# Side-chain swaps in a minibinder against Aquimarina phosphotriesterase

The target was a phosphotriesterase from Aquimarina.

Target sequence: MAKQKKIKLEKGDILSIDLDNNEYAFARVLSKLSIGHCIEIFDHIGSKPDDYKNINFGSRLLQPQIIDSHSLFWLGKEGNWNVLEKHEDYTPPSNENTKFEYGDESNPTLIDIFGNKEEKSNSDENRYPPYIPKGDIQIKKIIKFWRAKTAPS

Starting binder sequence: QNYEGYTDAQAAELLFIFRLSGNVSQRLEDFQEGETPKAQALKDLRVYLEVVNGAIANIPKKFSDSLKFQALALRRYRELKAQTQRNIRIVEAA

Modelled complex:
């Protein structure tokens, strides 16, 4: 049994996501959370794994996602995900307002991309995405959904 | 990795349990290998415990249409909870 070096993700890392059929999505790591890493996925789709120079860093395909970085970058890893570039000085926006929800539905906890927790107010009627790490198949399905939703018909 | 015979929601739940179990194990391993300090490892494992407790509480309503699946999911989550609690104790004692 051969072990590969575990790849440590850091905020600012630029990732490629192999979507099959010579298509690639690109993402940036926003933060590390207890259950994985939060990433933003850009609305650019490239034809090569390193076709990221034209990424519009201000343009997201969808809201930030939590990935299961253990399964995606560990030995025998799920999918074909790669770190393309490190941005050592990157800091996510301090006003990023993305939140995730976990806990008993009668008294949920909200957690932001920085790990700050708060009790969801009883008067808060918003629905927040679940605090769940997603693997390759789940991310590909979400990307395909949002690509189709924004595609001209 | 095939979840043949389950609805999409059931399969997603089983996959989630599987992912959490792998991550709970990895947090302990990272600590034991010196990759993460004790305080961070405990913080992370306690978040996992909170997540698992919430999932357990939600199962009866989420899968009200299948008592069989509820029993399976609750058994798996309770095993995961016990694993997480054991890992916390190991880190605390180190």
């Amino acid at each position: 049994m051969a072990k590969q070096k575990k790849i440590k993700l850091e905020k600012g890392d630029i990732l490629s996501i192999d979507l099959d059929n010579n298509e690639y999505a690109f993402a940036r790591v926003l933060s590390k959370l207890s259950i994985g890493h939060c990433i933003e996925i850009f609305d650019h789709i490239g034809s090569k794994p390193d076709d990221y120079k034209n990424i519009n860093f201000g343009s997201r395909l969808l809201q930030p996602q939590i990935i299961d970085s253990h399964s995606l970058f560990w030995l025998g890893k799920e999918g074909n995900w790669n770190v393309l570039e490190k941005h050592e000085d990157y800091t996510p926006p301090s006003n990023e307002n993305t939140k995730f929800e976990y806990g008993d539905e009668s008294n949920p906890t909200l957690i932001d991309i920085f790990g700050n927790k708060e009790e969801k107010s009883n008067s808060d009627e918003n629905r927040y995405p679940p605090y769940i790490p997603k693997g390759d198949i789940q991310i590909k399905k979400i990307i395909k959904f949002w690509r189709a939703k924004t595609a001209p018909s | 990795q095939n979840y043949e015979g389950y609805t999409d929601a059931q399969a997603a739940e089983l996959l989630f349990i599987f992912r959490l179990s792998g991550n709970v194990s990895q947090r302990l391993e990272d600590f034991q290998e010196g990759e993460t300090p004790k305080a961070q490892a405990l913080k992370d494992l306690r978040v996992y415990l909170e997540v698992v407790n919430g999932a357990i509480a939600n199962i009866p309503k989420k899968f009200s249409d299948s008592l069989k699946f509820q029993a399976l999911a609750l058994r798996r989550y309770r095993e995961l909870k016990a694993q997480t609690q054991r890992n916390i104790r190991i880190v605390e004692a180190a």

All structures and binding outcomes described here were computed predictions, and none was measured.

## 1. Y48R+N58I

The candidate Y48R+N58I was predicted to bind far worse than the starting binder, which remained the working design. On the binder's second helix, Y48 had rested against target S34 and I35 and hydrogen-bonded to the S34 backbone, while N58 had bonded to the backbone of target G103 and E105. The candidate could not be placed reliably on the target, so its new contacts were unknown, and neither swap could be blamed alone.

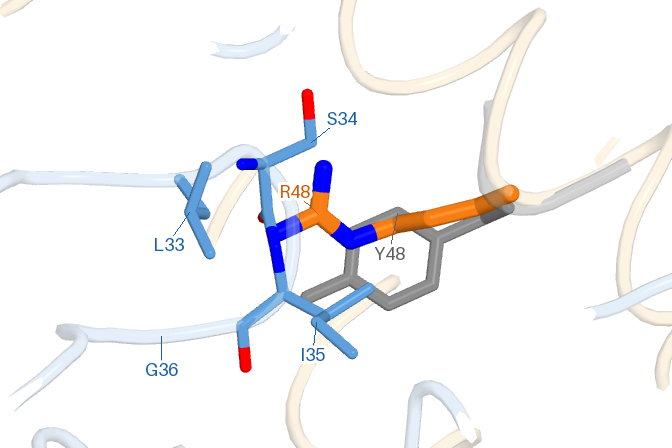
Y48R overlaid on the earlier pose near target L33, S34, I35 and G36, with the old side chain gray, the new one orange and target residues blue. Throughout, dashed lines are the polar contacts of just the one model drawn; only those that persist from model to model count as bonds in the text.

## 2. G54T+N58R

G54T+N58R underperformed severely in silico. Binder G54, on the second helix, had only grazed target G103 and D104, in the loop whose backbone binder N58 held. No trustworthy bound arrangement emerged. Both swaps added bulk and may have crowded this loop, but there were no new contacts to confirm that inference.

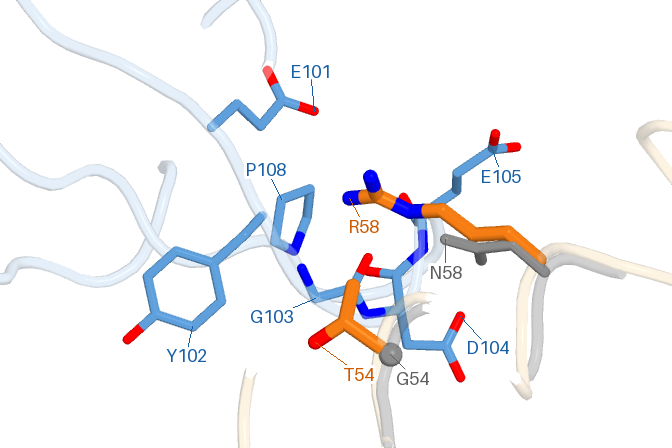
G54T+N58R overlaid on the earlier pose beside target Y102, G103, D104 and E105.

## 3. F16Y+N58M

F16Y+N58M was predicted to be highly damaging. On the binder's first helix, F16 had lain against target I132 and P133, whereas tyrosine kept only I132. Methionine at 58 still touched target E105 but, lacking asparagine's amide, made no hydrogen bonds to the backbone. Binder A57 also lost contact with target D104. Either the more polar ring or the loosened hold on the loop could have been responsible.

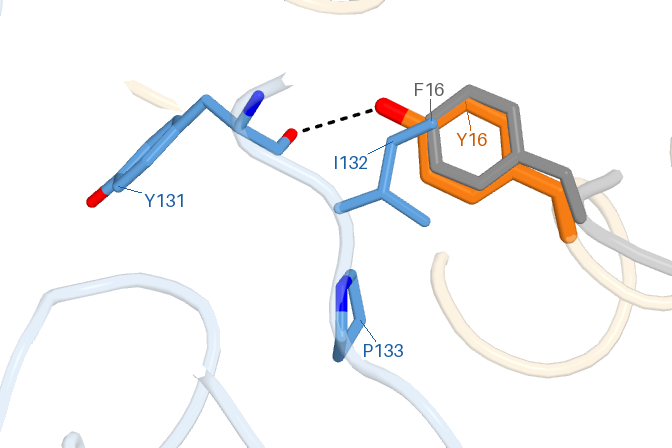
F16Y beside target Y131, I132 and P133.

## 4. R19P+A57T

The predictions had R19P+A57T binding worse than the working design. R19, on the binder's first helix, had formed salt bridges with target D68 and E78 and hydrogen bonds with S71 and Q138. Proline merely leaned on target D68 and P133, and it also tends to disrupt helices. Threonine at 57 preserved alanine's contact with target D104, making R19P the likelier cause, although it was not tested separately.

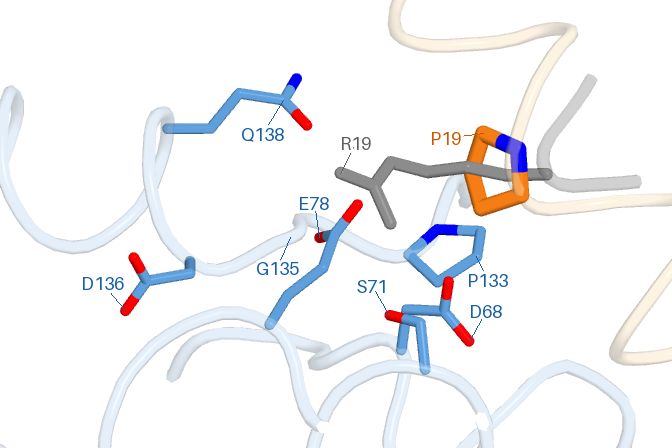
R19P among target D68, S71, E78, P133 and Q138.

## 5. R19F+E29G

R19F+E29G underperformed by a wide margin in silico. Phenylalanine exchanged the polar network of binder R19 for contact with target G135, depriving the nearby acidic residues of a positive partner. Binder E29, on the same helix, had only skimmed target K3, and glycine made no lasting contact. The missing salt bridges offered one explanation, though glycine may also have destabilized the helix.

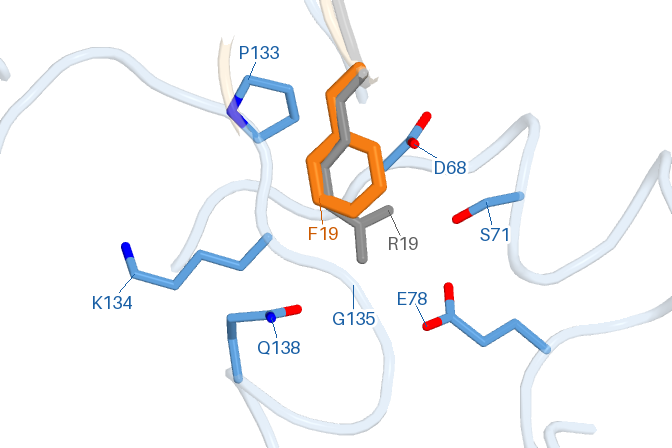
R19F with target D68, S71, E78, G135 and Q138.

## 6. N23I+D30S

N23I+D30S was predicted to be advantageous, and both first-helix swaps entered the working design. Binder N23 had hydrogen-bonded to target D68, whereas isoleucine nestled against target I35 and P133. Serine at 30 gave up aspartate's salt bridge with target K6 and found no steady partner.

Binder R19 also lost its hydrogen bond to target S71 and its close packing with D68, though its salt bridges survived, and binder Q26 lost its hydrogen bond to target H70. Covering nonpolar surface with I23 plausibly outweighed these losses, but the pairing left each swap's share uncertain.

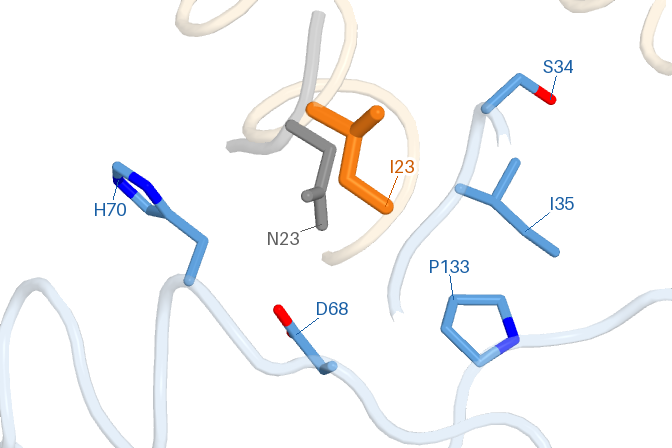
N23I near target S34, I35, D68, H70 and P133.

## 7. E50L

E50L was predicted to bind far worse than the new working design. On the binder's second helix, E50 had accepted a hydrogen bond from target Y102 and formed a salt bridge with target K117. Leucine could do neither and only brushed target Y102 and G103. Because the swap stood alone, it suggested that the carboxylate mattered here.

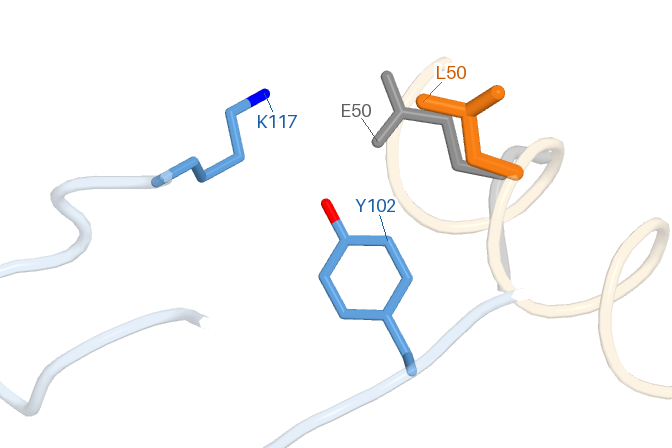
E50L facing target Y102 and K117.

## 8. L15Y

In silico, L15Y underperformed the working design. Binder L15, on the first helix, had scarcely reached target Q138, and the larger tyrosine settled against it. Meanwhile, binder R19 lost its salt bridge with target E78 and its hydrogen bond to Q138. The ring apparently gained its contact at the expense of more useful ones a helical turn away.

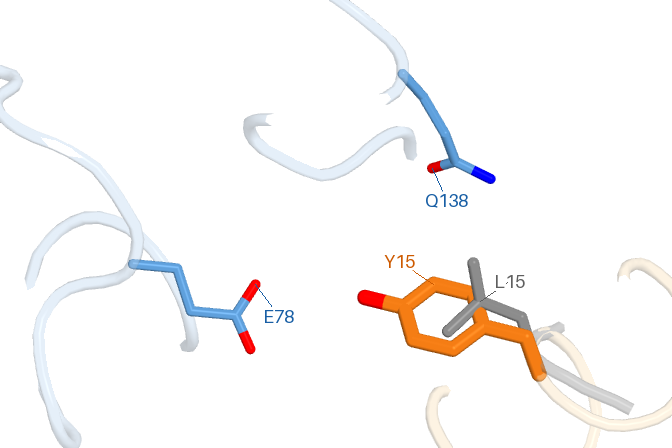
L15Y beside target E78 and Q138.

## 9. I23W+Y48A

I23W+Y48A was predicted to be tolerated, with essentially no change, and was not carried forward. Binder I23 had touched target I35 and P133. Tryptophan spread across target I35, G36, D68, S69 and H70, with hydrogen bonds to D68 and the I35 backbone. Alanine at 48 surrendered tyrosine's hold on target S34 and I35.

Binder L20 gained contact with target I35, while binder R19 gained packing with target D68 and P133 but lost its bond to Q138. Gains and losses may have cancelled, so neither swap could be called neutral by itself.

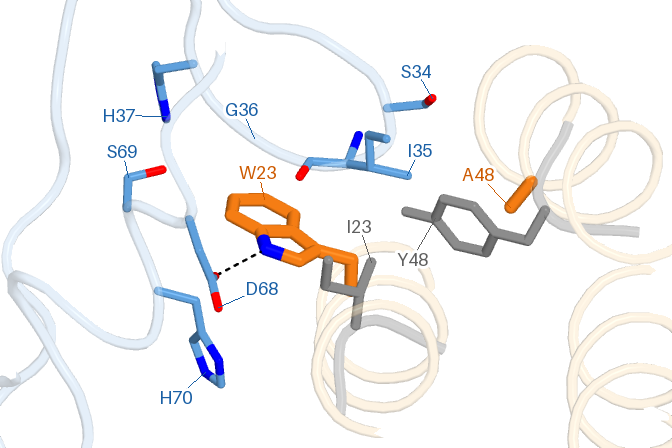
I23W+Y48A around target S34, I35, G36, D68, S69 and H70.

## 10. R19K+I23Q

R19K+I23Q was predicted to be severely damaging. Lysine kept the salt bridge with target D68 but not arginine's links to E78 and Q138. Glutamine replaced isoleucine's nonpolar contacts with hydrogen bonds to target D68 and the I35 backbone. New contacts from binder D44 to target S34 and from binder V51 to target Y131 did not compensate. Arginine's broad guanidinium group, isoleucine's hydrophobic surface or both were probably missed.

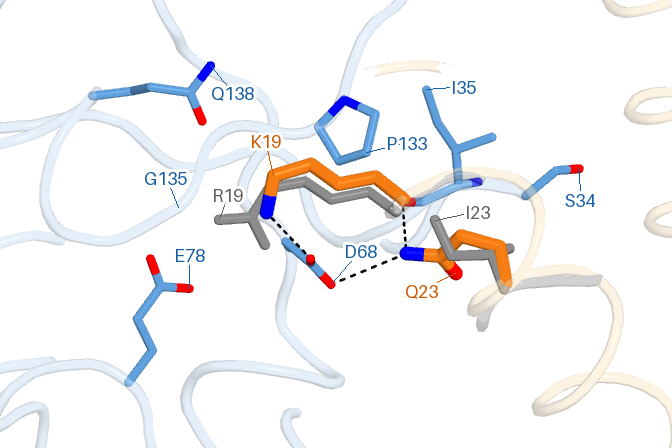
R19K+I23Q amid target I35, D68, E78, P133 and Q138.

## 11. R27V

R27V performed about level with the working design in silico and was not adopted. On the first helix, binder R27 had made only glancing contact with target S34. Valine had no consistent partner, while binder R19 gained packing with target D68. Position 27 seemed to contribute little in this design.

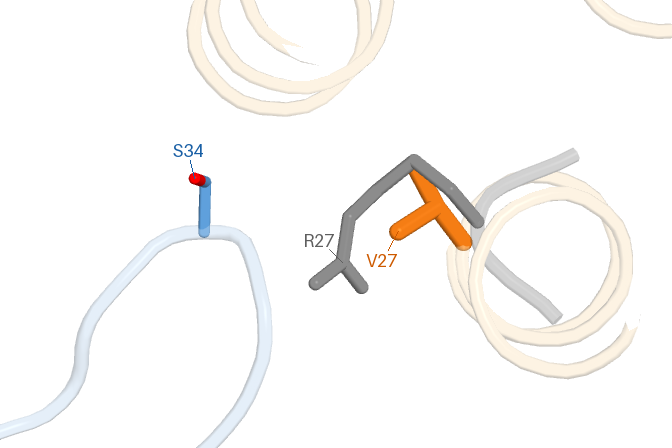
R27V next to target S34.

## 12. E50I+V51N

Much worse binding was predicted for E50I+V51N. Isoleucine touched target Y102 but lacked glutamate's hydrogen bond to it and the salt bridge with K117. Asparagine at 51 kept valine's contact with target Y102 and added a hydrogen bond to the Y131 backbone. Binder R19 and V47 gained packing with target D68 and Y102, respectively, while binder A57 left target D104. The additions evidently did not make up for the losses.

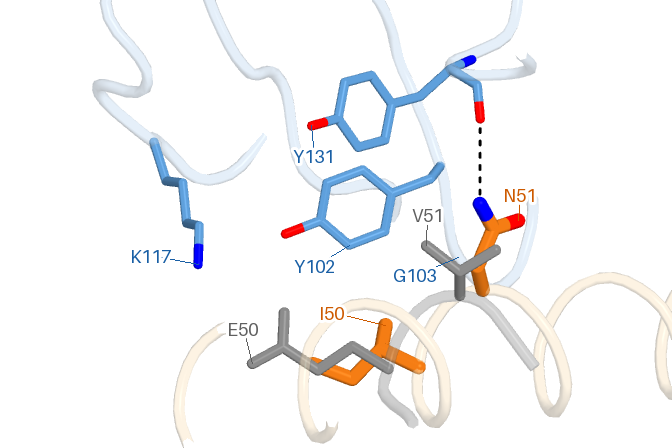
E50I+V51N with target Y102, G103, K117 and Y131.

## 13. E50I

E50I alone was predicted to bind worse than the working design. Isoleucine again lay against target Y102 without glutamate's polar bonds, binder V47 again gained Y102, and binder A57 lost target D104. The milder penalty implied that V51N had added harm in the previous candidate, perhaps by putting an amide beside aromatic rings. Isoleucine also cost less than leucine had, possibly because it sat closer to target Y102.

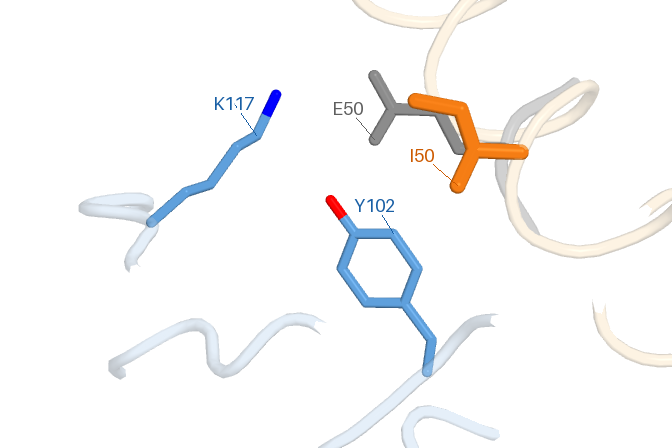
E50I beside target Y102 and K117.

## 14. R19M+V47L

R19M+V47L heavily underperformed in silico. Methionine touched target D68 and K134 but could not reproduce arginine's salt bridges or its hydrogen bond to Q138. On the second helix, leucine turned the marginal contacts of binder V47 into firmer ones with target Y102 and Y131. Binder D44 gained a hydrogen bond to target S34, and binder I23 lost target P133. Removing R19 was again the suspected cause, though V47L could not be cleared.

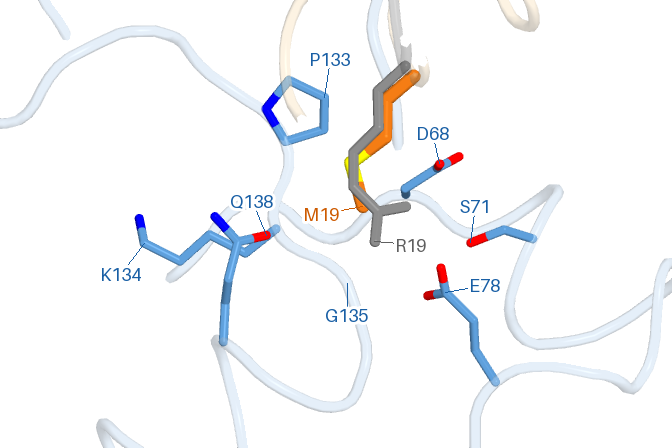
R19M among target D68, E78, P133, K134 and Q138.

## 15. Y48I

Y48I outperformed the working design in silico and was carried forward with N23I+D30S. Isoleucine kept tyrosine's contacts with target S34 and I35 while giving up the hydrogen bond to the S34 backbone. Binder R19, L20 and V51 gained packing against target D68, I35 and Y131, respectively. A more compact hydrophobic side chain may have let both helices sit more snugly, repaying the lost bond.

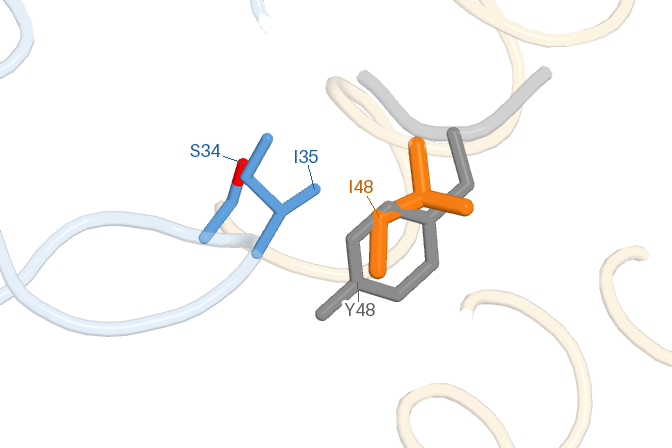
Y48I next to target S34 and I35.

## 16. L20Q

Against the updated working design, L20Q was predicted to be very damaging. Binder L20, on the first helix, had pressed against target I35, whereas glutamine only skirted I35 and P133. Binder I23 lost target P133 and binder I48 lost target I35, although binder D44 gained a hydrogen bond to target S34. The polar amide appeared to unsettle a hydrophobic cluster shared by both helices.

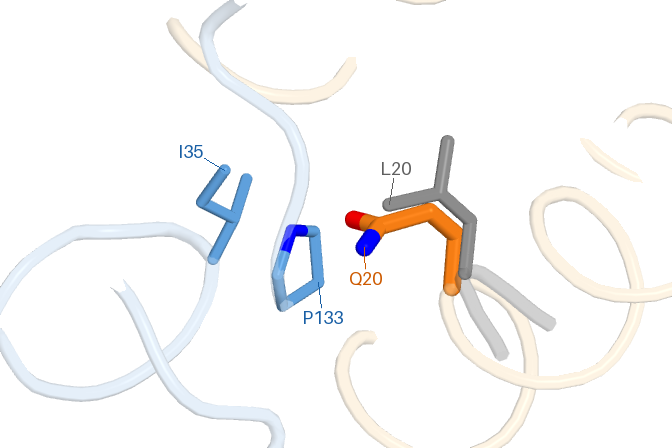
L20Q near target I35 and P133.

## 17. E29N+E50F

The E29N+E50F candidate was predicted to bind worse. Binder E29 had hardly touched target W74, and asparagine made no stable contact. Phenylalanine at 50 stayed against target Y102 but forfeited the hydrogen bond to it and the salt bridge with K117. Binder L20 and I48 lost packing with target I35 and S34, respectively, while binder D44 gained a hydrogen bond to S34. The earlier single swaps pointed to the missing carboxylate as the probable cause.

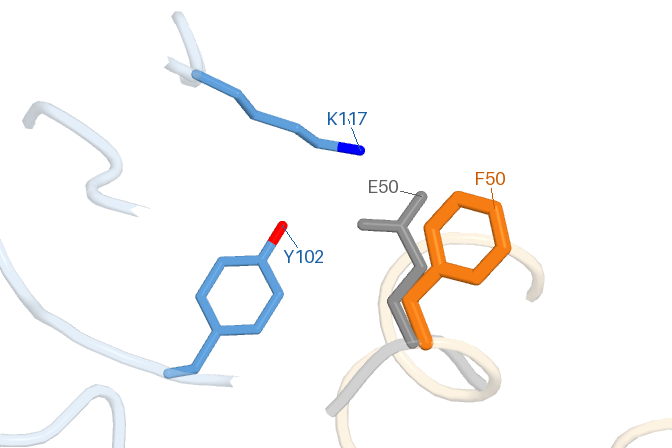
E50F facing target Y102 and K117.

## 18. V51I

V51I was predicted to be tolerated without a clear gain, so the working design kept valine. Both side chains rested against target Y102 and Y131. With isoleucine, binder L20 lost packing with target I35 and binder I48 with target S34. The contacts did not explain why those losses carried no evident cost.

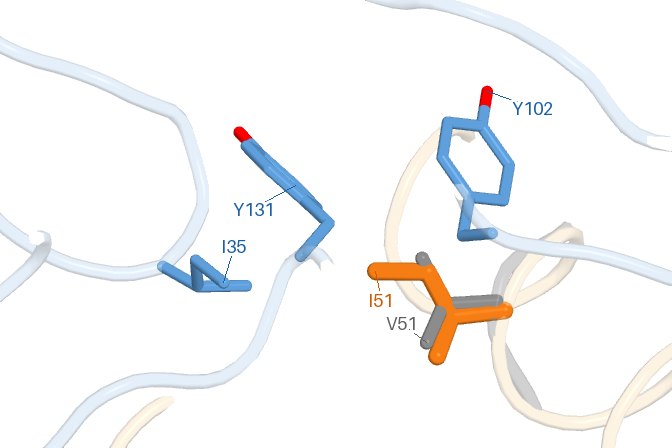
V51I with target I35, Y102 and Y131.

## The final design and what the target wanted

The best design overall carried N23I+D30S+Y48I. It was predicted to bind far better than the starting binder, with a confidently modelled interface.

Final binder sequence: QNYEGYTDAQAAELLFIFRLSGIVSQRLESFQEGETPKAQALKDLRVILEVVNGAIANIPKKFSDSLKFQALALRRYRELKAQTQRNIRIVEAA

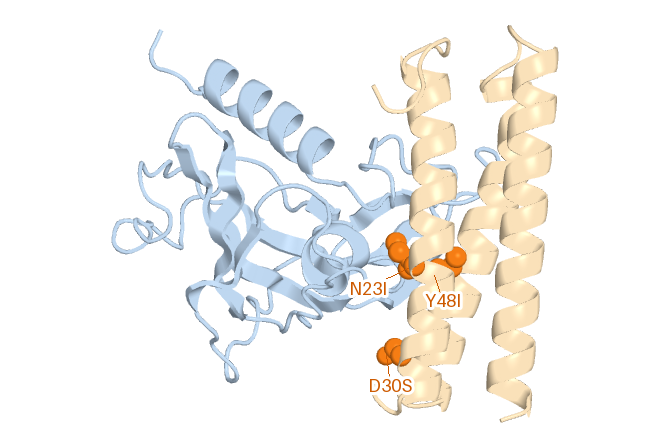
The whole final complex, with the target pale blue, the binder pale orange and the side chains changed by N23I+D30S+Y48I as orange spheres.

The predictions favored a hydrophobic cluster around target I35, built from binder L20, I23 and I48, with isoleucine preferred to tyrosine at 48. Binder F16 covered target I132 and P133, and either valine or isoleucine at 51 suited target Y102 and Y131.

They also favored specific polar partners: arginine at 19 for target D68, E78 and Q138, glutamate at 50 for target Y102 and K117, and asparagine at 58 for the backbone of target G103 and E105. The evidence was cleanest for binder E50, since R19 and N58, like F16, were only replaced alongside other swaps. Binder R27 bonded to the backbone of target L33 and S34 in the final model, yet had been replaceable earlier.

The predictions argued against making position 20 polar, trading the charges at 19 or 50 for hydrophobic contact, and placing tyrosine at 15. More tentatively, they disfavored an amide at 51 and extra bulk at 54 and 58.